# Minibinder variants against a PWI domain-containing protein

The target was a PWI domain-containing protein from leotiomyceta.

Target sequence: MASVDQKLLRTTKFPAEFSQKVDMQKVNVEVLKKWIAGKISEILGSEDDVVIELCFNHLEGTRHPNIKVLQIQLTGFLDKDTASFCKELWTLCLSAQSNPQGVPKELLEAKKLELIQEKIASEKAAEEARKRREQERVRDRELDSVRQRERDRAVPQPKQDGRDTYDGALSAPDAHGERIA

Starting binder: MLEAIQEFFRDDGLTVRRFRRWLEEPQPEPFRRLFAAAEGDEEEAIRILGEFSPLNQEPLRLLFRRIERRRRAQ

Predicted complex (target, then binder):
Amino acid sequence: MASVDQKLLRTTKFPAEFSQKVDMQKVNVEVLKKWIAGKISEILGSEDDVVIELCFNHLEGTRHPNIKVLQIQLTGFLDKDTASFCKELWTLCLSAQSNPQGVPKELLEAKKLELIQEKIASEKAAEEARKRREQERVRDRELDSVRQRERDRAVPQPKQDGRDTYDGALSAPDAHGERIA
Amino acid sequence: MLEAIQEFFRDDGLTVRRFRRWLEEPQPEPFRRLFAAAEGDEEEAIRILGEFSPLNQEPLRLLFRRIERRRRAQ
């Protein structure tokens, strides 16, 4: 009985470019991995770690990946979308190795846009963190003002614990413990 | 562990059903042995798969790993 693999390799018509070699040392694998994860999720309608990991193992596991083998392995998962996915992936790999940066020309503009969006989000997050810290400072000053007025009244209160009066209580919770805040 | 393997062949997930259907072509005895082994011993199932589809041993190993992760997350 012929193996399933041998049957598929014999009967599948692969694009001519699948016979061209890609040297993964010339390719920025991390850019391709992002594209792969996004494309697989688009095809399947959900994130599928098995299919994504299978692709990553091929790109990271050998210097010259065999895209025909990868297509055979993906057929059970991507079904009718397998051939177009593999052709597009291989086109990106071939483009990437011709580029000194290792990034496919097809993805360069998307990469630039992504970096701009990350900078905007980082600046927004930093601005919000600064705003929250300032709000905490205002509240701390208000609390200190209240504590100062309580002290200035000259009427001692039984209490849990002030900074100085332990007392009246078993614990000095430390009013000084709030120094950390 | 053994329960995770048994659920691989009863999982209704789209990806697992696609992979199983693809392995069942052509229909016969080797695939029946593979699926029976997968209920009890994933290493034996992977070894049996190597008798007729060595290229799919890694995909099957990754599927077993995903099923195990999903069971532990529940």
């Amino acid at each position: 009985m012929a193996s399933v693999d041998q049957k598929l390799l014999r009967t599948t018509k692969f694009p001519a470019e699948f016979s061209q070699k890609v040297d993964m040392q010339k390719v920025n694998v991390e850019v391709l991995k992002k594209w792969i994860a996004g494309k697989i999720s688009e095809i399947l309608g959900s994130e599928d770690d098995v299919v994504i990991e299978l692709c990553f193992n091929h790109l990271e596991g050998t210097r010259h990946p065999n895209i025909k083998v990868l297509q055979i392995q993906l057929t059970g998962f991507l079904d009718k979308d397998t051939a177009s996915f593999c052709k597009e992936l291989w086109t990106l790999c071939l483009s990437a190795q011709s580029n000194p940066q290792g990034v496919p020309k097809e993805l360069l503009e998307a990469k630039k846009l992504e970096l701009i969006q990350e900078k905007i989000a980082s600046e927004k997050a930093a601005e919000e963190a600064r705003k929250r810290r300032e709000q905490e400072r205002v509240r701390d000053r208000e609390l200190d003002s209240v504590r100062q007025r309580e002290r200035d009244r000259a009427v001692p209160q039984p209490k849990q614990d002030g900074r100085d009066t332990y007392d009246g209580a078993l614990s000095a919770p430390d009013a000084h413990g709030e120094r950390i805040a | 562990m053994l329960e995770a393997i048994q659920e691989f062949f009863r999982d209704d997930g789209l990806t697992v059903r696609r992979f199983r259907r693809w392995l069942e072509e052509p229909q016969p005895e080797p695939f029946r042995r593979l699926f029976a082994a997968a209920e009890g011993d994933e290493e034996e199932a992977i070894r049996i798969l190597g008798e007729f589809s060595p290229l799919n041993q890694e995909p099957l190993r990754l599927l077993f790993r995903r099923i195990e992760r999903r069971r532990r997350a529940q």

Every verdict on binding came from a prediction, and the structures too were computed rather than measured.

## Polar side chains on binder helix 5

With the starting binder as the template, E58I was computed to be strongly negative for binding. Binder E58 had rested against target L54 and hydrogen-bonded to target N57, whereas the variant could not be placed on the target reliably. Isoleucine could offer L54 a nonpolar surface but had no polar group for N57, which may have been the cost.

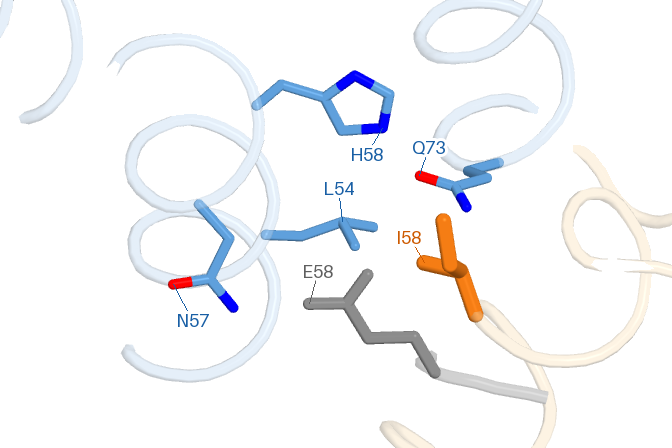
E58I laid onto the template's pose near target L54, N57, H58 and Q73, with the old side chain gray, the new one orange and target residues blue. Each close-up shows one of several predicted models, with close polar atoms joined by dashes; some don't hold up in repeat predictions, and the text doesn't count them.

The N56D variant's affinity was estimated to be far below the template's. Binder N56 had only grazed target D5, I72 and Q73, and with aspartate the binding mode became uncertain. The replacement kept the side chain's size but added a negative charge, which plausibly sat badly beside D5.

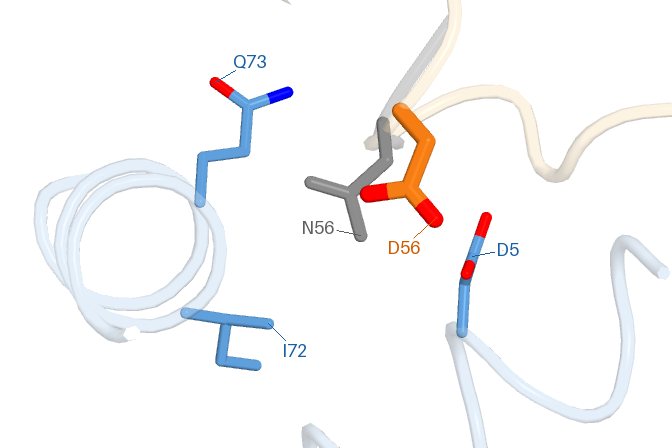
N56D with target D5, I72 and Q73.

## Position 15 on binder helix 2

Here T15Q lowered predicted binding sharply. Binder T15 had made only glancing contact with target G76, and the variant found no dependable position on the target. So faint a contact did not explain the loss, although glutamine may have been too long for the space.

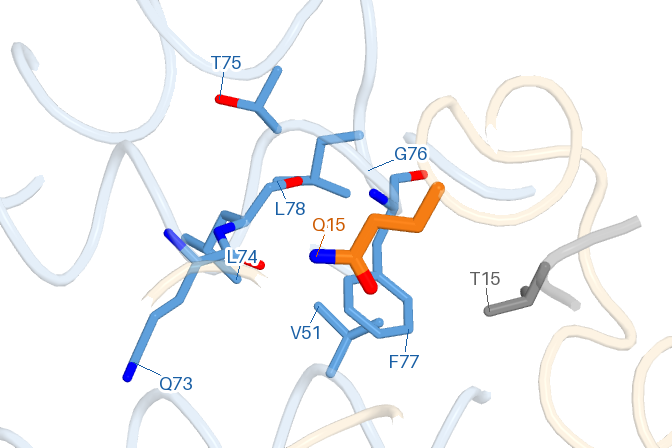
T15Q laid onto the template's pose, with target V51 and Q73 through L78.

On this prediction, T15R would also make binding much weaker. The light touch on target G76 again gave way to an unresolved complex. Arginine and glutamine differ in charge but are both long and flexible, so their shared result suggested a preference for a compact side chain.

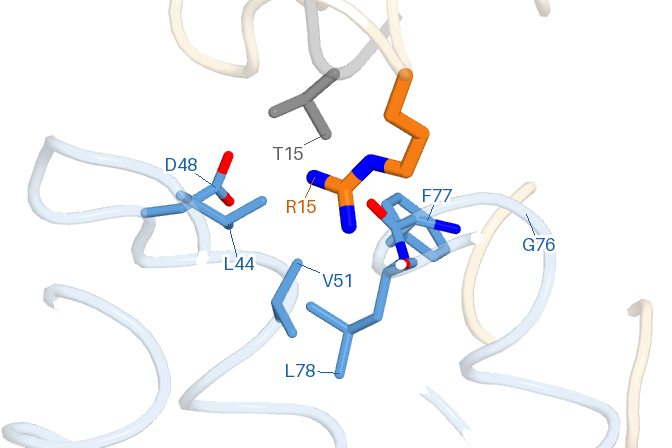
T15R laid onto the template's pose, with target L44, D48, V51, G76, F77 and L78.

## Binder residues near target I72, F77 and E53

It seemed from the model that L55R left affinity far lower. Binder L55, in helix 5, had nestled against target D5, V69 and I72 while its backbone hydrogen-bonded to D5 and Q73. No trustworthy arrangement emerged with arginine. Its charge might have suited D5, but was probably a poor match for the nonpolar V69 and I72.

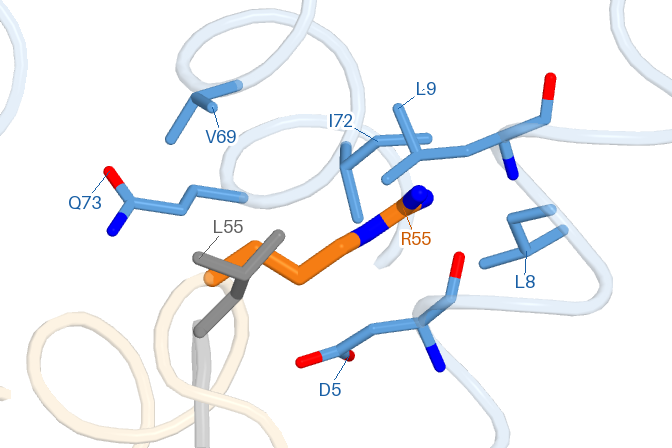
L55R laid onto the template's pose, with target D5, L8, L9, V69, I72 and Q73.

As I read the prediction, R18E was a large loss for binding. Binder R18, in helix 2, had hydrogen-bonded to the backbone of target F77, and the variant's placement was unclear. Arginine can donate a hydrogen bond to a backbone carbonyl, which a charged glutamate side chain cannot do.

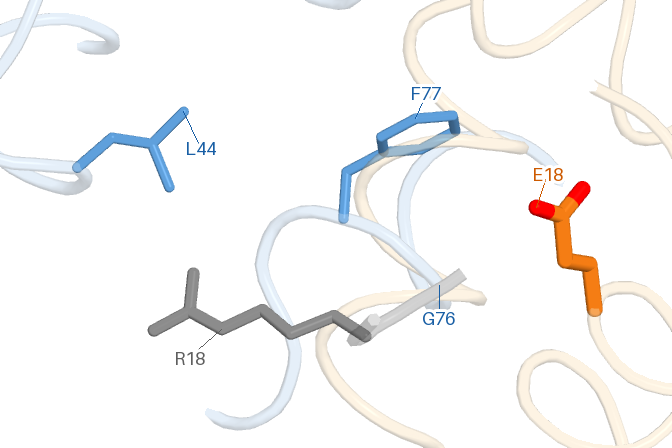
R18E laid onto the template's pose, with target L44, G76 and F77.

Computed against the template, R65Q was heavily negative for binding. Binder R65, in helix 5, had formed a salt bridge with target E53; with glutamine, the model could not settle on a complex. The replacement stayed polar but gave up length and positive charge, either of which could have mattered opposite this acidic surface.

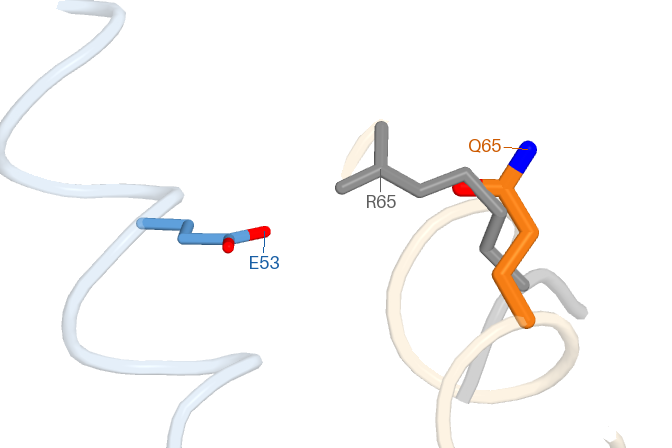
R65Q with target E53.

The L55E variant's estimated affinity fell well short of the template's. The binder leucine's fit against target D5, V69 and I72 was again succeeded by an uncertain binding mode. Glutamate might have been repelled by D5, but since both charges had now fared badly, losing the leucine itself was the simpler explanation.

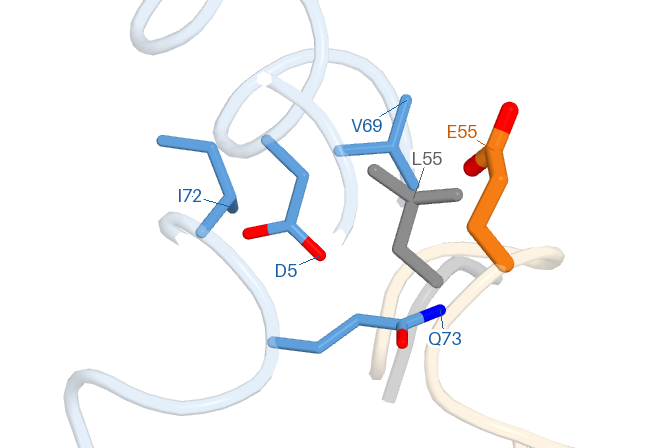
L55E with target D5, V69, I72 and Q73.

Here L55V greatly lowered modelled binding, and the complex was again poorly defined. Valine kept the position nonpolar, but it is shorter than leucine and branches closer to the backbone. Reaching target V69 and I72 apparently took a particular length and shape as well as hydrophobicity.

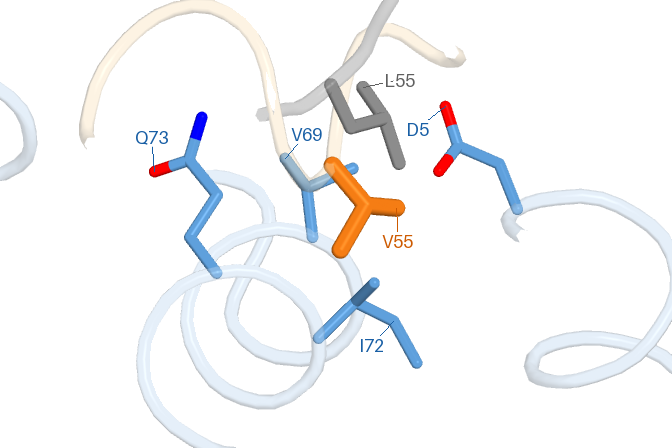
L55V laid onto the template's pose, with target D5, V69, I72 and Q73.

By this prediction, F19L would weaken binding considerably. Binder F19, in helix 2, had no persistent contact with the target, yet the variant could not be positioned with any assurance. The contacts did not account for this; the aromatic ring may have supported the binder's own fold.

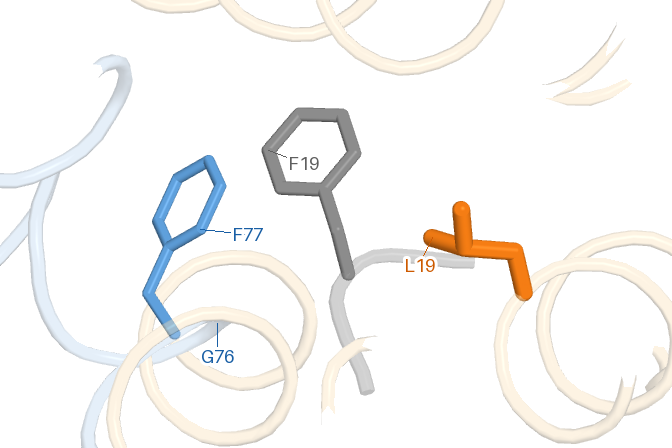
F19L laid onto the template's pose, with target G76 and F77.

R65E appeared to leave predicted affinity much lower. Where binder R65 had paired with target E53, the variant carried a like charge and yielded no reliable complex. Repulsion was possible, but neutral glutamine had also done badly, so the absence of arginine was the common factor.

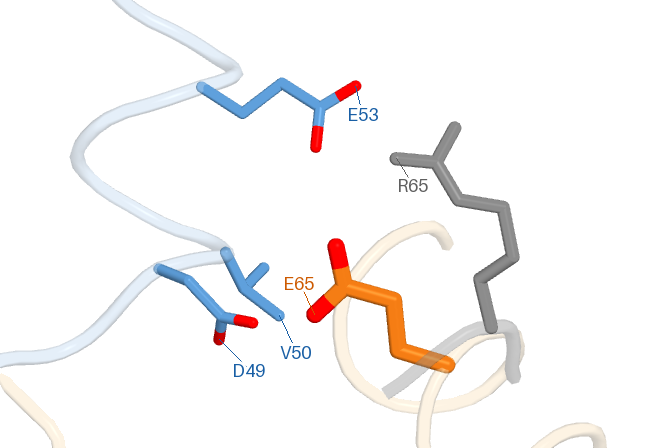
R65E laid onto the template's pose, with target D49, V50 and E53.

To my eye, the computed result for R18Q was a major loss for binding. The binder arginine's hydrogen bond to the target F77 backbone gave way to an unsettled complex. Glutamine can donate hydrogen bonds, so the position probably needed arginine's reach or charge too. The starting binder had tolerated no replacement so far, which hinted that its modelled interface was fragile and cautioned against reading too much chemistry into any one loss.

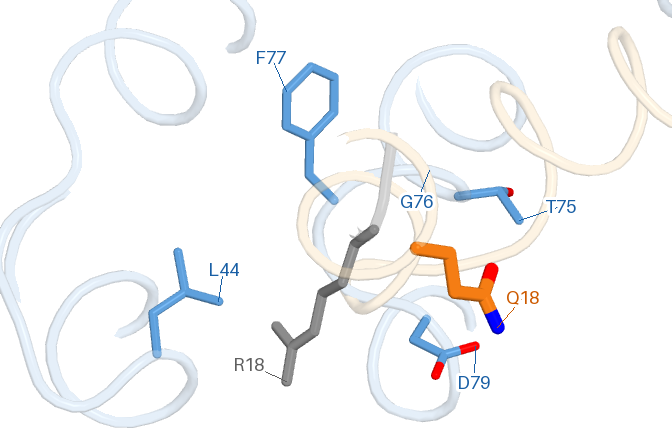
R18Q laid onto the template's pose, with target L44, T75, G76, F77 and D79.

## Along binder helices 2 and 3

Computed against the starting binder, P26L was strongly positive for binding. Binder P26, in helix 2, had made no lasting target contact, whereas leucine lay against target V4. It probably helped by extending the nonpolar interface, and removing a proline may also have steadied the helix. Elsewhere, binder T15 gained contact with target L44, while binder R65 lost its salt bridge to target E53, so that bridge was evidently not essential in every setting. P26L was carried forward as the new template.

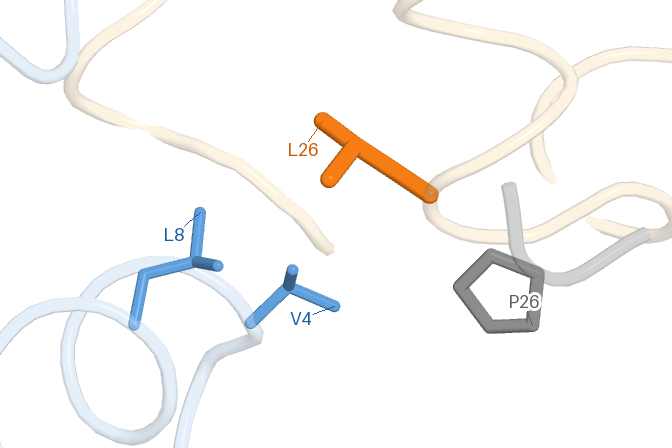
P26L with target V4 and L8.

The A36E variant's affinity was estimated to be close to that of the new template. Neither alanine nor glutamate at this helix 3 position made steady contact with the target, which likely explained the tolerance. Binder L62 picked up target V50 and the bridge from binder R65 to target E53 returned, without a clear benefit. The template stayed as it was.

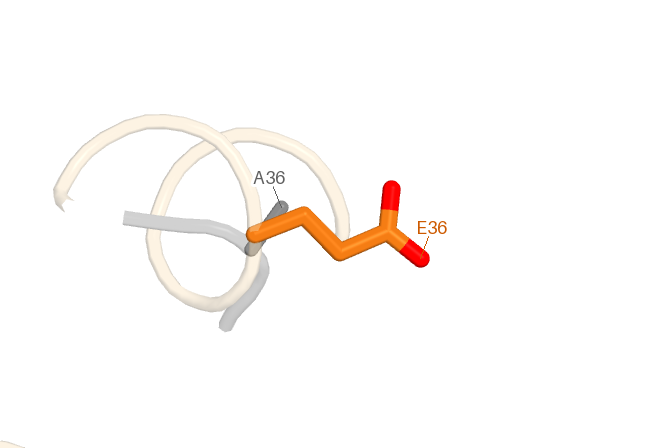
A36E, with no target residue close enough to be drawn.

Here T15V kept predicted binding about steady. In this template, binder T15 touched target L44 and D48 and hydrogen-bonded to D48. Valine gave up that bond but kept both neighbors and added target V51 and F77, while binder P59 lost contact with target L54. The gains and losses may have cancelled. Valine closely resembles threonine in shape, which fitted a preference for compact residues, although the longer ones had been tried only in the starting binder. T15V was not kept.

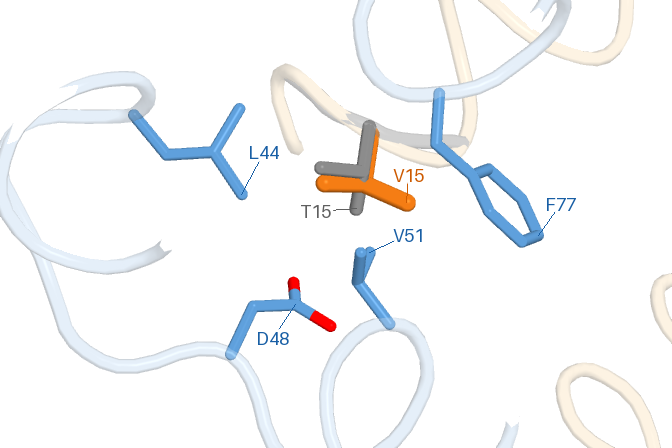
T15V with target L44, D48, V51 and F77.

## Binder helix 5 opposite target D5

On this prediction, N56S would make binding far weaker than the template's. Binder N56 still only brushed target D5, I72 and Q73, yet serine left the complex without a convincing arrangement. Serine is neutral, so the repulsion suggested for aspartate could not explain both results. It may have been too short, but these slight contacts gave no firm answer.

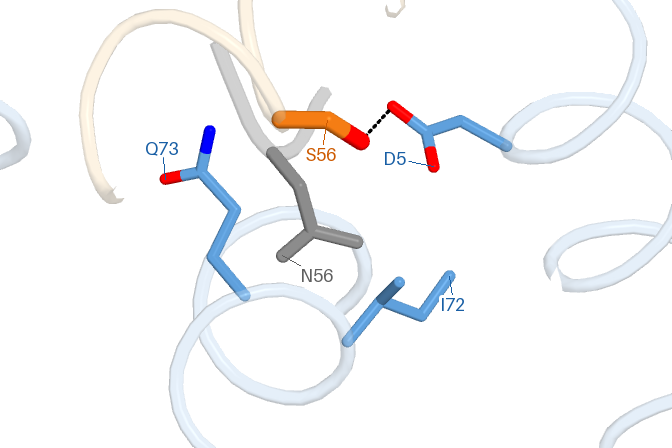
N56S with target D5, I72 and Q73.

The model suggested that N56R left affinity higher. In place of asparagine's marginal contacts, binder R56 formed a salt bridge with target D5. Length combined with positive charge was the likely advantage, since neither aspartate nor serine offered it. The surroundings shifted as well: binder L26 reached target L8, binder L62 met target V50, and binder R65 paired again with target E53. Meanwhile, the backbone hydrogen bonds from binder F52 to target V4 and from binder L55 to target D5 disappeared, as did the contact of binder P59 with target Q73. N56R joined P26L in the template.

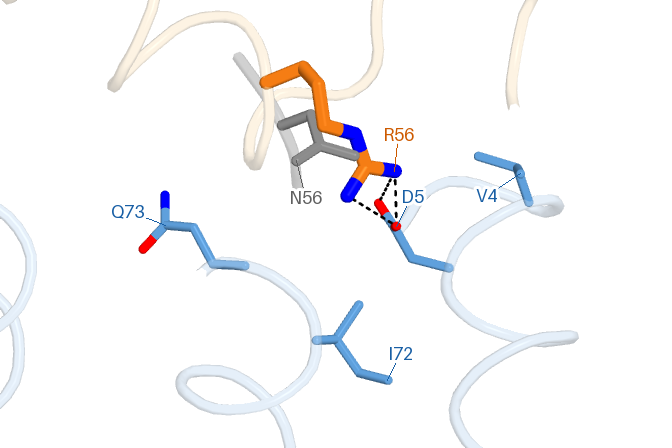
N56R with target V4, D5, I72 and Q73.

As I see it, L55E was a predicted loss for binding in this template too, though a less severe one than before. Binder E55 kept the backbone hydrogen bond to target Q73 and lay against D5 and Q73, but it lacked leucine's contacts with target V69 and I72. It also brought a negative charge close to target D5, and binder S53 lost its hydrogen bond to that residue. Lost nonpolar contact, perhaps compounded by repulsion, would agree with the earlier results at this position. Leucine was retained.

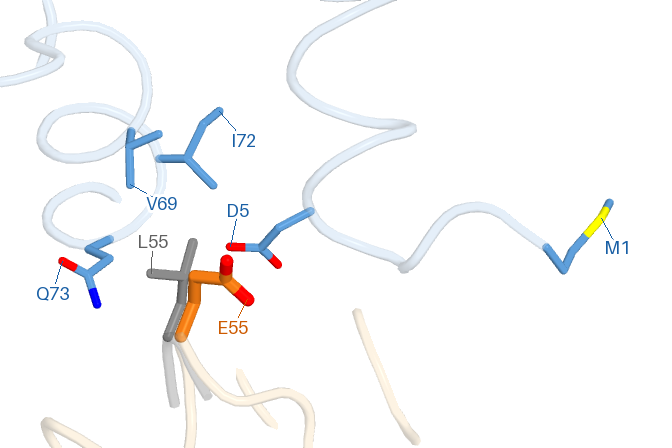
L55E with target M1, D5, V69, I72 and Q73.

## The interface as a whole

The best design overall carried P26L and N56R. Its predicted binding was far better than the starting binder's, and its interface was modelled with confidence.

Final binder: MLEAIQEFFRDDGLTVRRFRRWLEELQPEPFRRLFAAAEGDEEEAIRILGEFSPLRQEPLRLLFRRIERRRRAQ

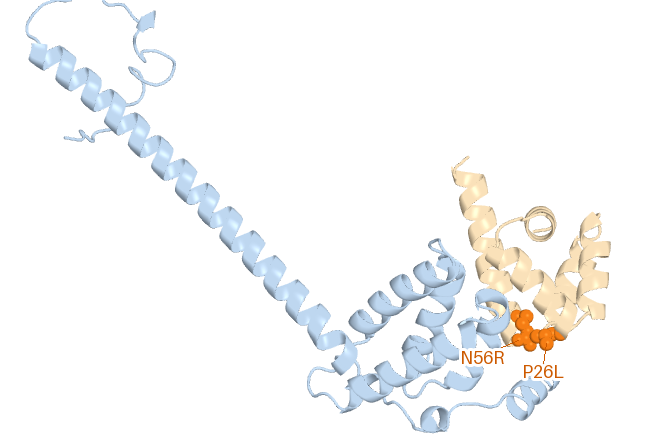
The whole final complex, with the target pale blue, the binder pale orange and the side chains that differ from the start as orange spheres.

The predictions favored nonpolar coverage from two binder helices. On helix 2, L26 covered target V4 and L8, and W22 met target L8, T75 and G76. On helix 5, L55 fitted against target V69 and I72, while P59, L62 and L63 together covered target V50, L54 and F77. Among these binder positions, only 26 and 55 were varied, and leucine was preferred at both.

Opposite the target's acidic residues, the predictions favored long, positive side chains. Binder R56 paired with target D5, binder R65 with target E53, binder R66 with target D48 and D49, and binder R69 with target D49; the last two arginines were never varied. Also favored were binder R18 for its hydrogen bond to the target F77 backbone, binder E58 for its hydrogen bonds to target N57 and Q73, and binder F19, which in the final model lay against target F77 and shared a backbone hydrogen bond with target G76. Binder position 15 suited a compact threonine or valine.

The predictions argued against acidic binder residues beside target D5 or E53, a charged or shorter residue at binder position 55, serine at 56, long side chains at 15, and giving up R18, F19, E58 or R65. Most of those warnings came from the apparently fragile starting binder, and only L55E was repeated in a later template, where it was again unfavorable.